A tyrosine on a loop of the target, a DUF5069 domain-containing protein from a Verrucomicrobiota bacterium, offers a binder both an aromatic ring to lean on and a hydroxyl for hydrogen bonding. It shares the site with hydrophobic side chains and several charged ones.

Target sequence: MRSACLPHHPAVAYLFLVRTMAPLDLTKTSPRSPRQELRGLCMLPRMIDIARAMLPGGDVGDYEIGREKTLSAVVLGVFGMSVRQFVQVVRDARTDDDVAEWLWPAATMPPDTLSTRLRGVTVSDVPAELRPEFQRLYSAEHPPDRLVFDVLDADDARAFARMA

Starting minibinder, 65 residues: MEFTPKERREEIKKILKKLKKKYREEVKEAKKEYKDKKEQEEKIKEIEEKYDFLDFMLFFIMGND

All structures and outcomes here are computed predictions, and none comes from an experiment. Target residues are always marked as such, and the rest belong to the binder.

That tyrosine is target Y138, which hydrogen-bonds to the backbone of I61. The binder's second helix presents I61 and other nonpolar side chains, including F56 and F60. Its first helix supplies salt bridges, from R8 to target D155 and from R9 to target E64. This starting design is the first running best.

## Design 1: R9E+L58Y

Applied to the running best, R9E+L58Y is predicted to strongly disfavor binding. No reliable pose emerges, leaving only the old contacts to interpret. A glutamate at position 9 may repel target E64, the arginine's partner, while tyrosine adds bulk where L58 meets target L130. The starting design stays.

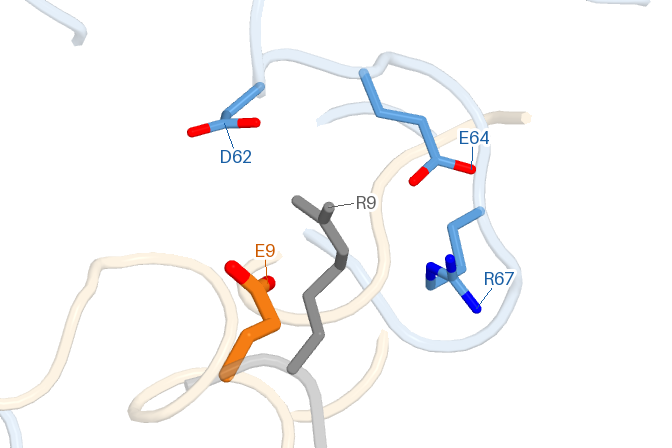
R9E is overlaid on the earlier pose, with the old side chain gray, the new one orange, and target D62, E64 and R67 blue. The close-ups each come from a single predicted structure, whose polar contacts are dashed; the text follows the consensus of the predictions, so the two can differ.

## Design 2: P5K+D65E

With P5K+D65E, the binder is predicted to outperform the running best. P5 simply rests against target D62, whereas K5 also reaches target Y63 and forms salt bridges with target D155 and D156, despite the positive target R46 nearby. D65 only grazes the surface, but E65 hydrogen-bonds to target T70 and S72 and, through its backbone, to target R46. Either replacement could supply the gain, and both are carried forward.

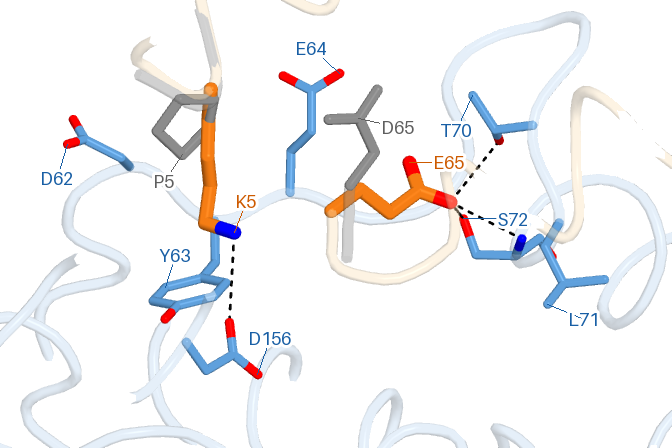
P5K+D65E is shown with target D62, Y63, T70, S72 and D156.

## Design 3: I61L+E65G

The I61L+E65G variant is expected to bind less tightly than the running best. L61 keeps the isoleucine's partners, target V126, F134, Y138 and V148. G65 trades the glutamate's hydrogen bonds for backbone pairing with target E64, and M62 and N64 lose contact with target Y138. The cost cannot be assigned to one replacement, and neither is kept.

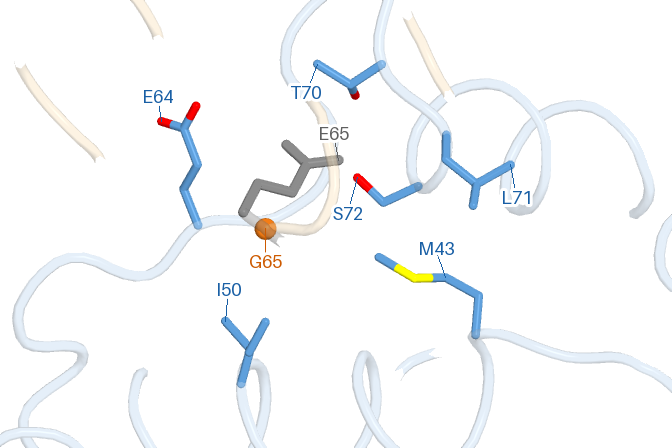
E65G is shown near target E64, T70, L71 and S72.

## Design 4: K5T+E65N

In the model, applying K5T+E65N strongly disfavors binding. T5 still touches target D62 but has no salt bridges to target D155 and D156. N65 stays engaged, its backbone bonding to target T70 and S72, so the missing lysine is the likelier cause. Design 2 remains the running best.

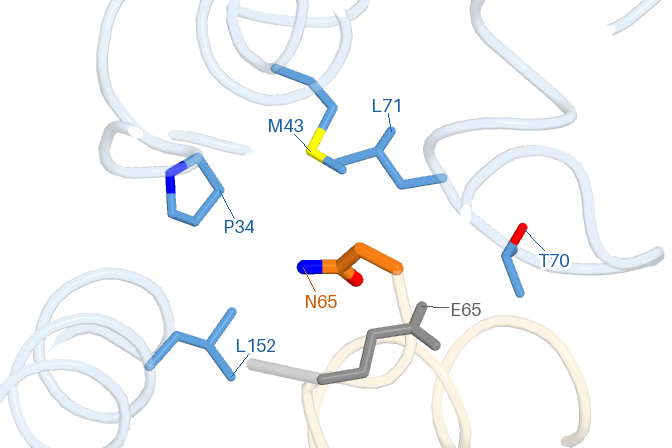
E65N appears near target M43, T70 and L71, with the old binder overlaid on the new pose.

## Design 5: L54F+I61L

Assessed with L54F+I61L, the binder is predicted to underperform the running best. F54 meets the same target P127, E129 and L130 as the leucine, while L61 this time loses target V126 and V148. I61L has now appeared in two setbacks, suggesting that isoleucine's branching fits better, though it is never tested alone. Neither replacement is kept.

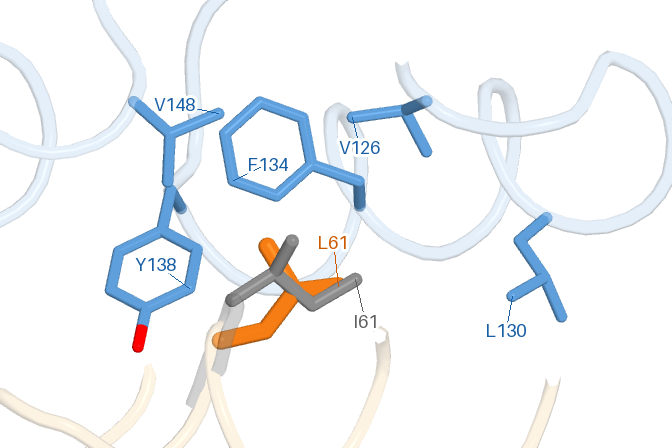
I61L is shown among target V126, L130, F134, Y138 and V148.

## Design 6: E11Q+D55I+F59H+E65G

The E11Q+D55I+F59H+E65G variant should, by prediction, bind more tightly than the running best. Q11 turns a salt bridge with target R136 into a hydrogen bond. Where D55 has no stable partner, I55 lies against target K69, plausibly suiting the lysine's hydrocarbon stem, and D52 gains a salt bridge to that lysine. H59 keeps the phenylalanine's contact with target T70 but gives up target K69 and V74.

G65 now bonds through its backbone to target T70 and S72, so this loop can be held without a side chain there. E65G is also part of the weaker design 3, a reminder not to judge a replacement by its group's result. All four are carried forward.

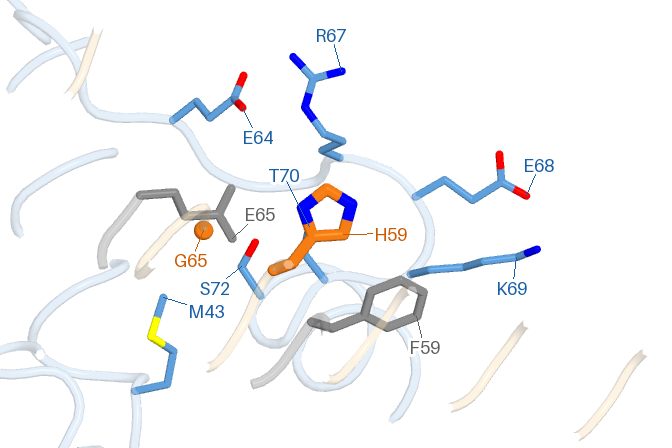
F59H+E65G is shown with target E64, K69, T70 and S72.

## Design 7: E2R+F56Y

Applied to the new running best, E2R+F56Y is computed to strongly disfavor binding. Position 2 leaves target S139 and brings a positive charge beside target R158. Y56 retains target T70 and V74 but loses the phenylalanine's contacts with target L71 and L118. Repulsion and poorer hydrophobic packing may both contribute, and the pair is dropped.

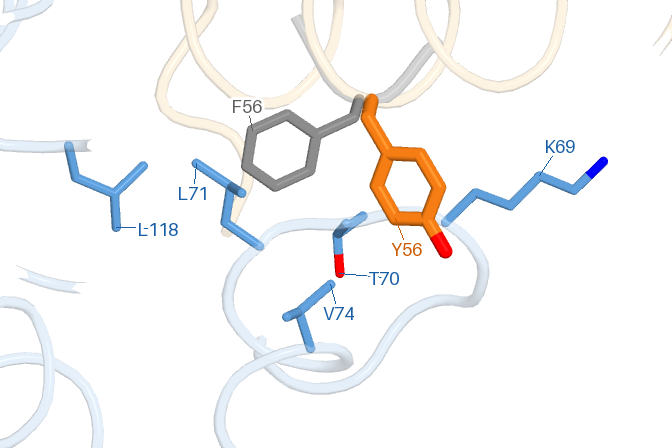
F56Y is shown beside target T70, L71, V74 and L118.

## Design 8: F60L+N64E

With F60L+N64E, the modelled binder underperforms the running best. F60 nestles among target L71, L118, V121, V148, F149 and L152, a pocket that the smaller leucine only skims. The binder's new E64 pairs with target R67 but also sits near the like-charged target E64. An underfilled pocket is a plausible explanation, and design 6 stands.

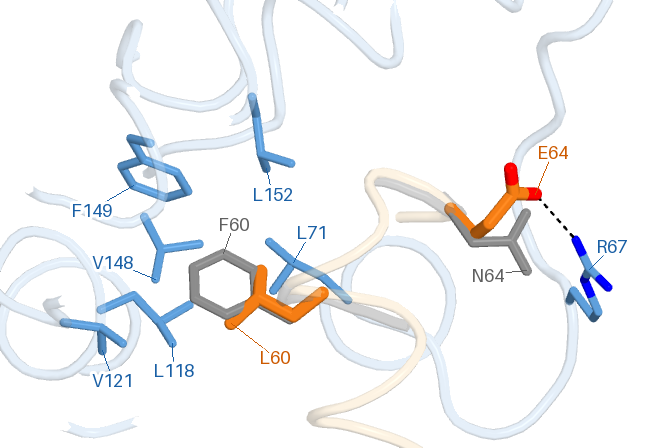
F60L+N64E is shown with target R67, L71, L118, V148, F149 and L152.

## Design 9: R9H+Q11I+F56Q+M62I

The R9H+Q11I+F56Q+M62I variant is expected to bind far less tightly than the running best. H9 hydrogen-bonds to target E64 in place of a salt bridge, and I11 cannot hydrogen-bond to target R136. Polar Q56 abandons the ring's packing, while I62 loses target F134 and Y138. The whole binder shifts and K5 loses its salt bridges, so no single cause stands out. Nothing is kept.

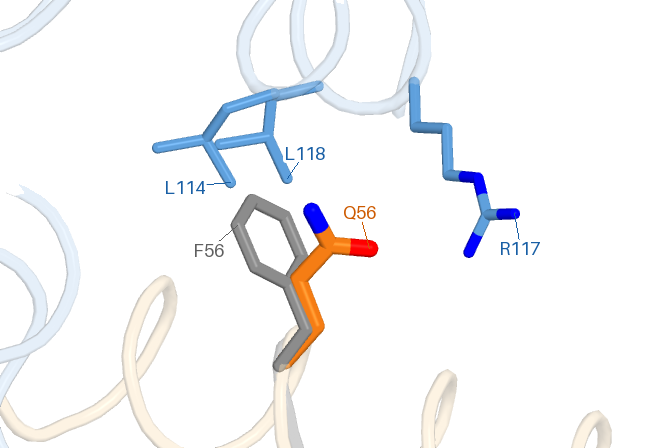
F56Q appears near target L114, R117 and L118, with the old binder overlaid on the new pose.

## Design 10: Q11W+M57W+F60I+N64S

Applying Q11W+M57W+F60I+N64S is predicted to disfavor binding sharply. The tryptophans add contacts, W11 with target E133 and W57 with target V121 and V126, while position 64 stays peripheral. However, I60 hardly reaches the pocket walls, and F56 and I61 lose some packing too. Extra bulk elsewhere apparently cannot make up for the F60 ring, and the set is discarded.

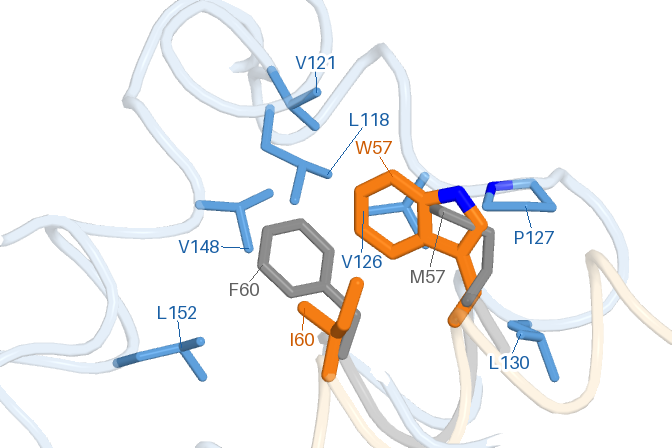
M57W+F60I is shown with target L118, V121, V126, P127 and V148.

## Design 11: F3N+L58I

Assessed with F3N+L58I, the binder is predicted to fall far short of the running best. F3 rests on target L137 and L58 on target L130, and neither successor finds a lasting partner. Q11 also loses its bond to target R136, and F60 its contact with target L118. These modest hydrophobic contacts may help seat the rest of the interface, and both original residues stay.

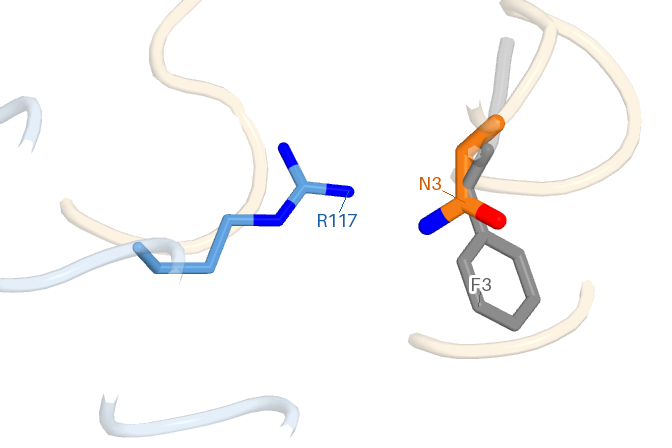
F3N appears with target R117, the old binder overlaid on the new pose.

## Design 12: K5T+K18R+F56L+I61M

The K5T+K18R+F56L+I61M variant should bind far less tightly than the running best, according to the model. It cannot be placed with confidence. K18 scarcely touches the target, so suspicion falls on removing the K5 charge and reshaping the well-packed F56 and I61. None of the replacements is retained.

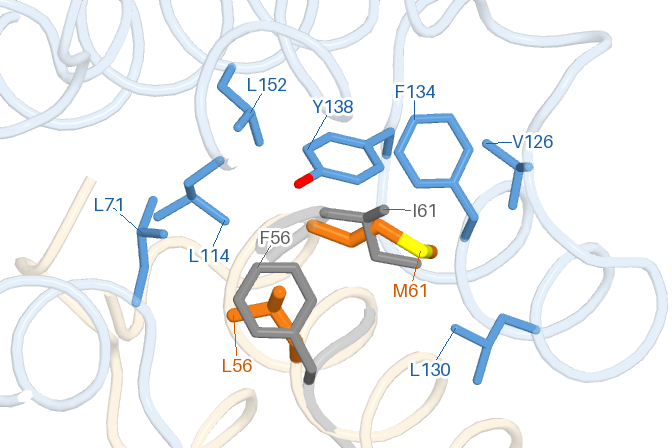
F56L+I61M is shown with target L71, V126, L130, F134 and Y138.

## Design 13: Q11F+G65R

Applied to the running best, Q11F+G65R strongly disfavors predicted binding. F11 lies against target E133 and R136 without the glutamine's hydrogen bond. R65 loses the backbone bonds to target T70 and S72 and only brushes target D62 and Y63, while K5 loses its bridge to target D155. A long, positive residue may fit poorly at this terminus. Both replacements are dropped.

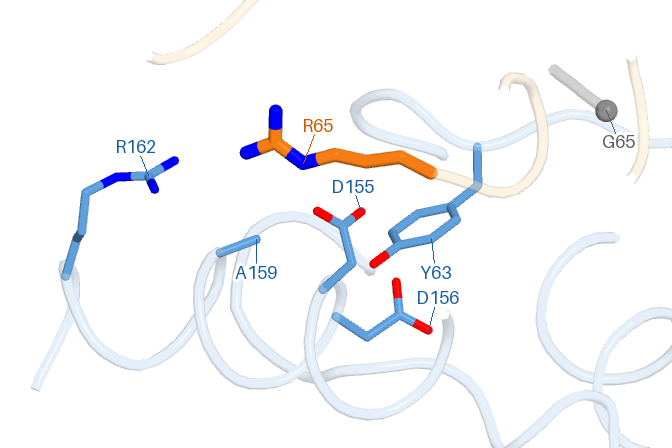
G65R appears near target Y63, D155 and D156, with the old binder overlaid on the new pose.

## Design 14: F56Y+I61R

With F56Y+I61R, the binder is predicted to underperform the running best by a wide margin. There is no trustworthy pose, but I61 normally sits among target V126, L130, F134 and V148, where burying a charge would probably be costly. F56Y, also present in design 7, may add to the loss. Neither is kept.

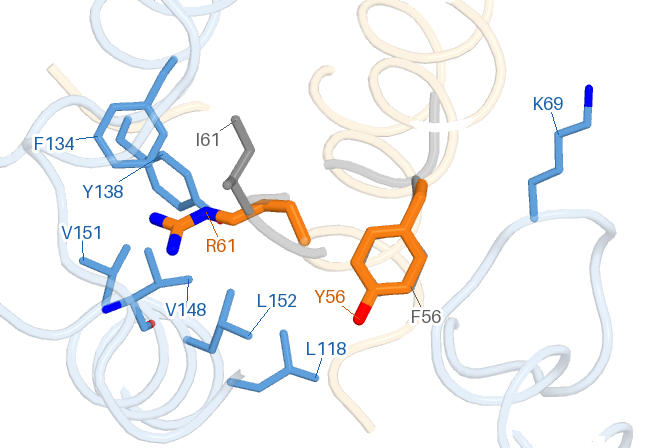
F56Y+I61R is overlaid on the earlier pose near target L118, F134, Y138 and V148.

## Design 15: K5R+R8W

The K5R+R8W variant is expected to bind much less tightly than the running best. Its position on the target is uncertain. R8 lies along target L137 and Y138 while pairing with target D155, and tryptophan cannot supply that charge. K5R preserves charge but changes shape, and its own effect is unknown. K5 and R8 stay.

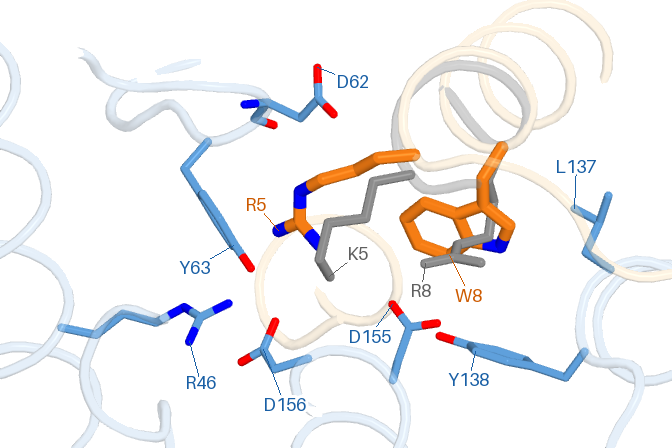
K5R+R8W is overlaid on the earlier pose beside target Y63, L137, Y138, D155 and D156.

## Design 16: K6E+R8Q+I15E+F53M

In the model, K6E+R8Q+I15E+F53M heavily disfavors binding. No dependable complex results, but the old contacts suggest a charge mismatch. Glutamates arrive near target D62 and E133, and Q8 lacks the charge that pairs with target D155. M53 also removes a ring from target P127. The set is discarded.

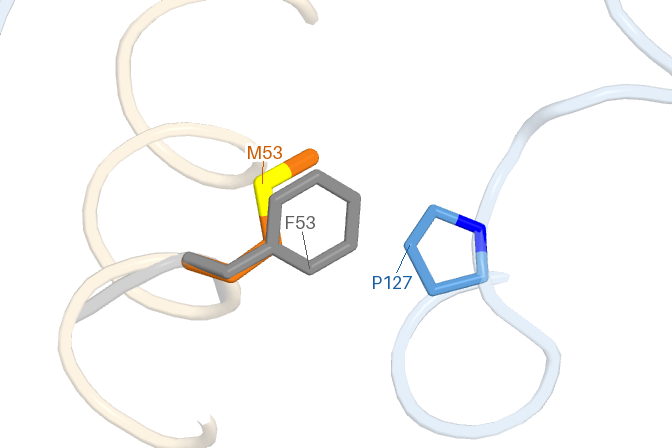
F53M is overlaid on the earlier pose next to target P127.

## Design 17: I15N+D52Y+I55Q+G63M

Assessed with I15N+D52Y+I55Q+G63M, the binder is predicted to trail far behind the running best. With no convincing pose, the reasons are tentative. Y52 and Q55 alter both the salt bridge and the nonpolar contact with target K69. N15 replaces the isoleucine against target E133, and M63 adds bulk near target Y138 and L152. Design 6 is retained.

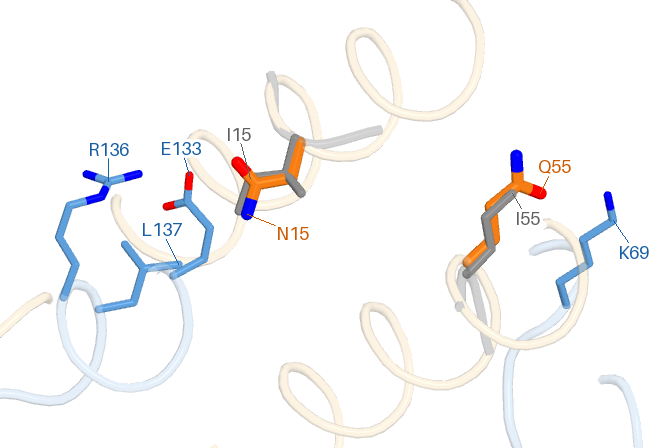
I15N+I55Q is overlaid on the earlier pose with target K69, E133, R136 and L137.

## Design 18: E2V+M62L

The E2V+M62L variant is expected to bind about as well as the running best. L62 preserves the methionine's contacts with target F134, L137 and Y138, while V2 loosens the contact with target S139. Both positions appear to tolerate these replacements, but without a gain the running best is unchanged.

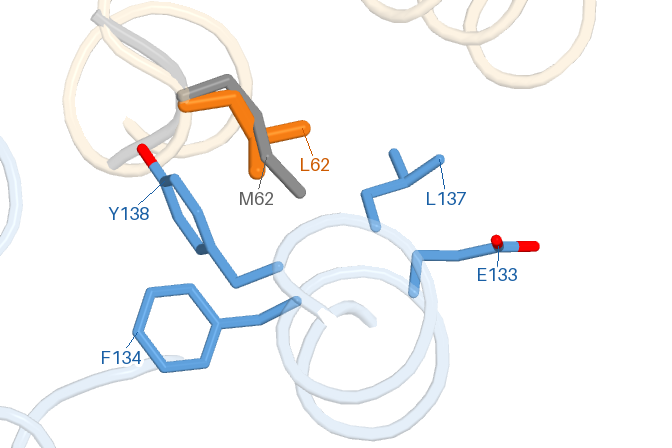
M62L is shown against target E133, F134, L137 and Y138.

## Design 19: R9N+I55L+F56L+F60Y

Applied to the running best, R9N+I55L+F56L+F60Y is predicted to strongly disfavor binding. The new contacts cannot be read reliably. N9 lacks the charge to pair with target E64, the leucines reshape the surface facing target K69 through V74, and Y60 would bring a hydroxyl into a nonpolar pocket. Any of these could matter, and none is kept.

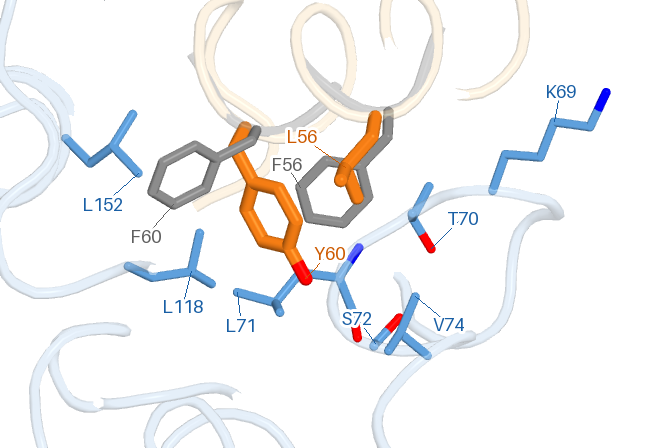
F56L+F60Y is overlaid on the earlier pose among target T70, L71, V74, L118 and L152.

## What the target asks of a binder

The overall best is design 6, which carries P5K+E11Q+D55I+F59H+D65G relative to the start. It is predicted to bind far better than the starting design, with a confidently modelled interface.

Final sequence: MEFTKKERREQIKKILKKLKKKYREEVKEAKKEYKDKKEQEEKIKEIEEKYDFLIFMLHFIMGNG

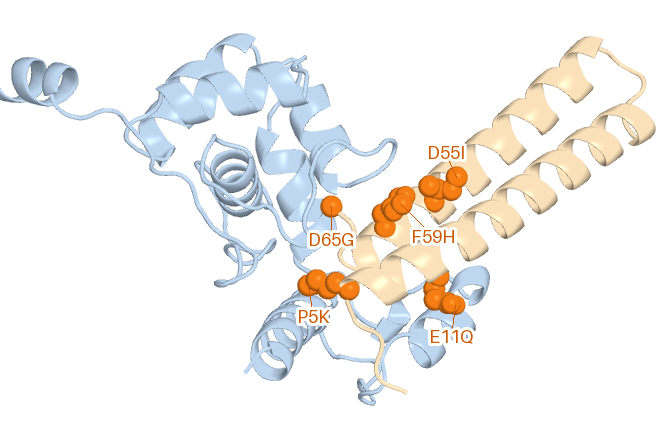
The whole final complex shows the target in pale blue and the binder in pale orange, with side chains that differ from the start as orange spheres.

The predictions favor a closely fitted hydrophobic face on the second helix. Phenylalanine suits position 56, against target L71, V74 and L118, and position 60, in the pocket extending to target F149 and L152. Isoleucine suits position 61, with its backbone bonded to target Y138. L58 covers target L130, and either methionine or leucine serves at 62.

Around this core, they favor positive K5, R8 and R9 facing target D155, D156 and E64, with F3 resting on target L137 and a hydrogen-bonding residue at 11 for target R136. An acid at 52 and a nonpolar side chain at 55 together engage target K69, and glycine at 65 lets the backbone meet target T70 and S72.

Because replacements always come in groups here, each preference is an inference. Taken together, the predictions argue against smaller or more polar residues at 56 and 60, a charge at 61, arginine at 65, and removing positive charge from the face of the first helix that meets the target's acids.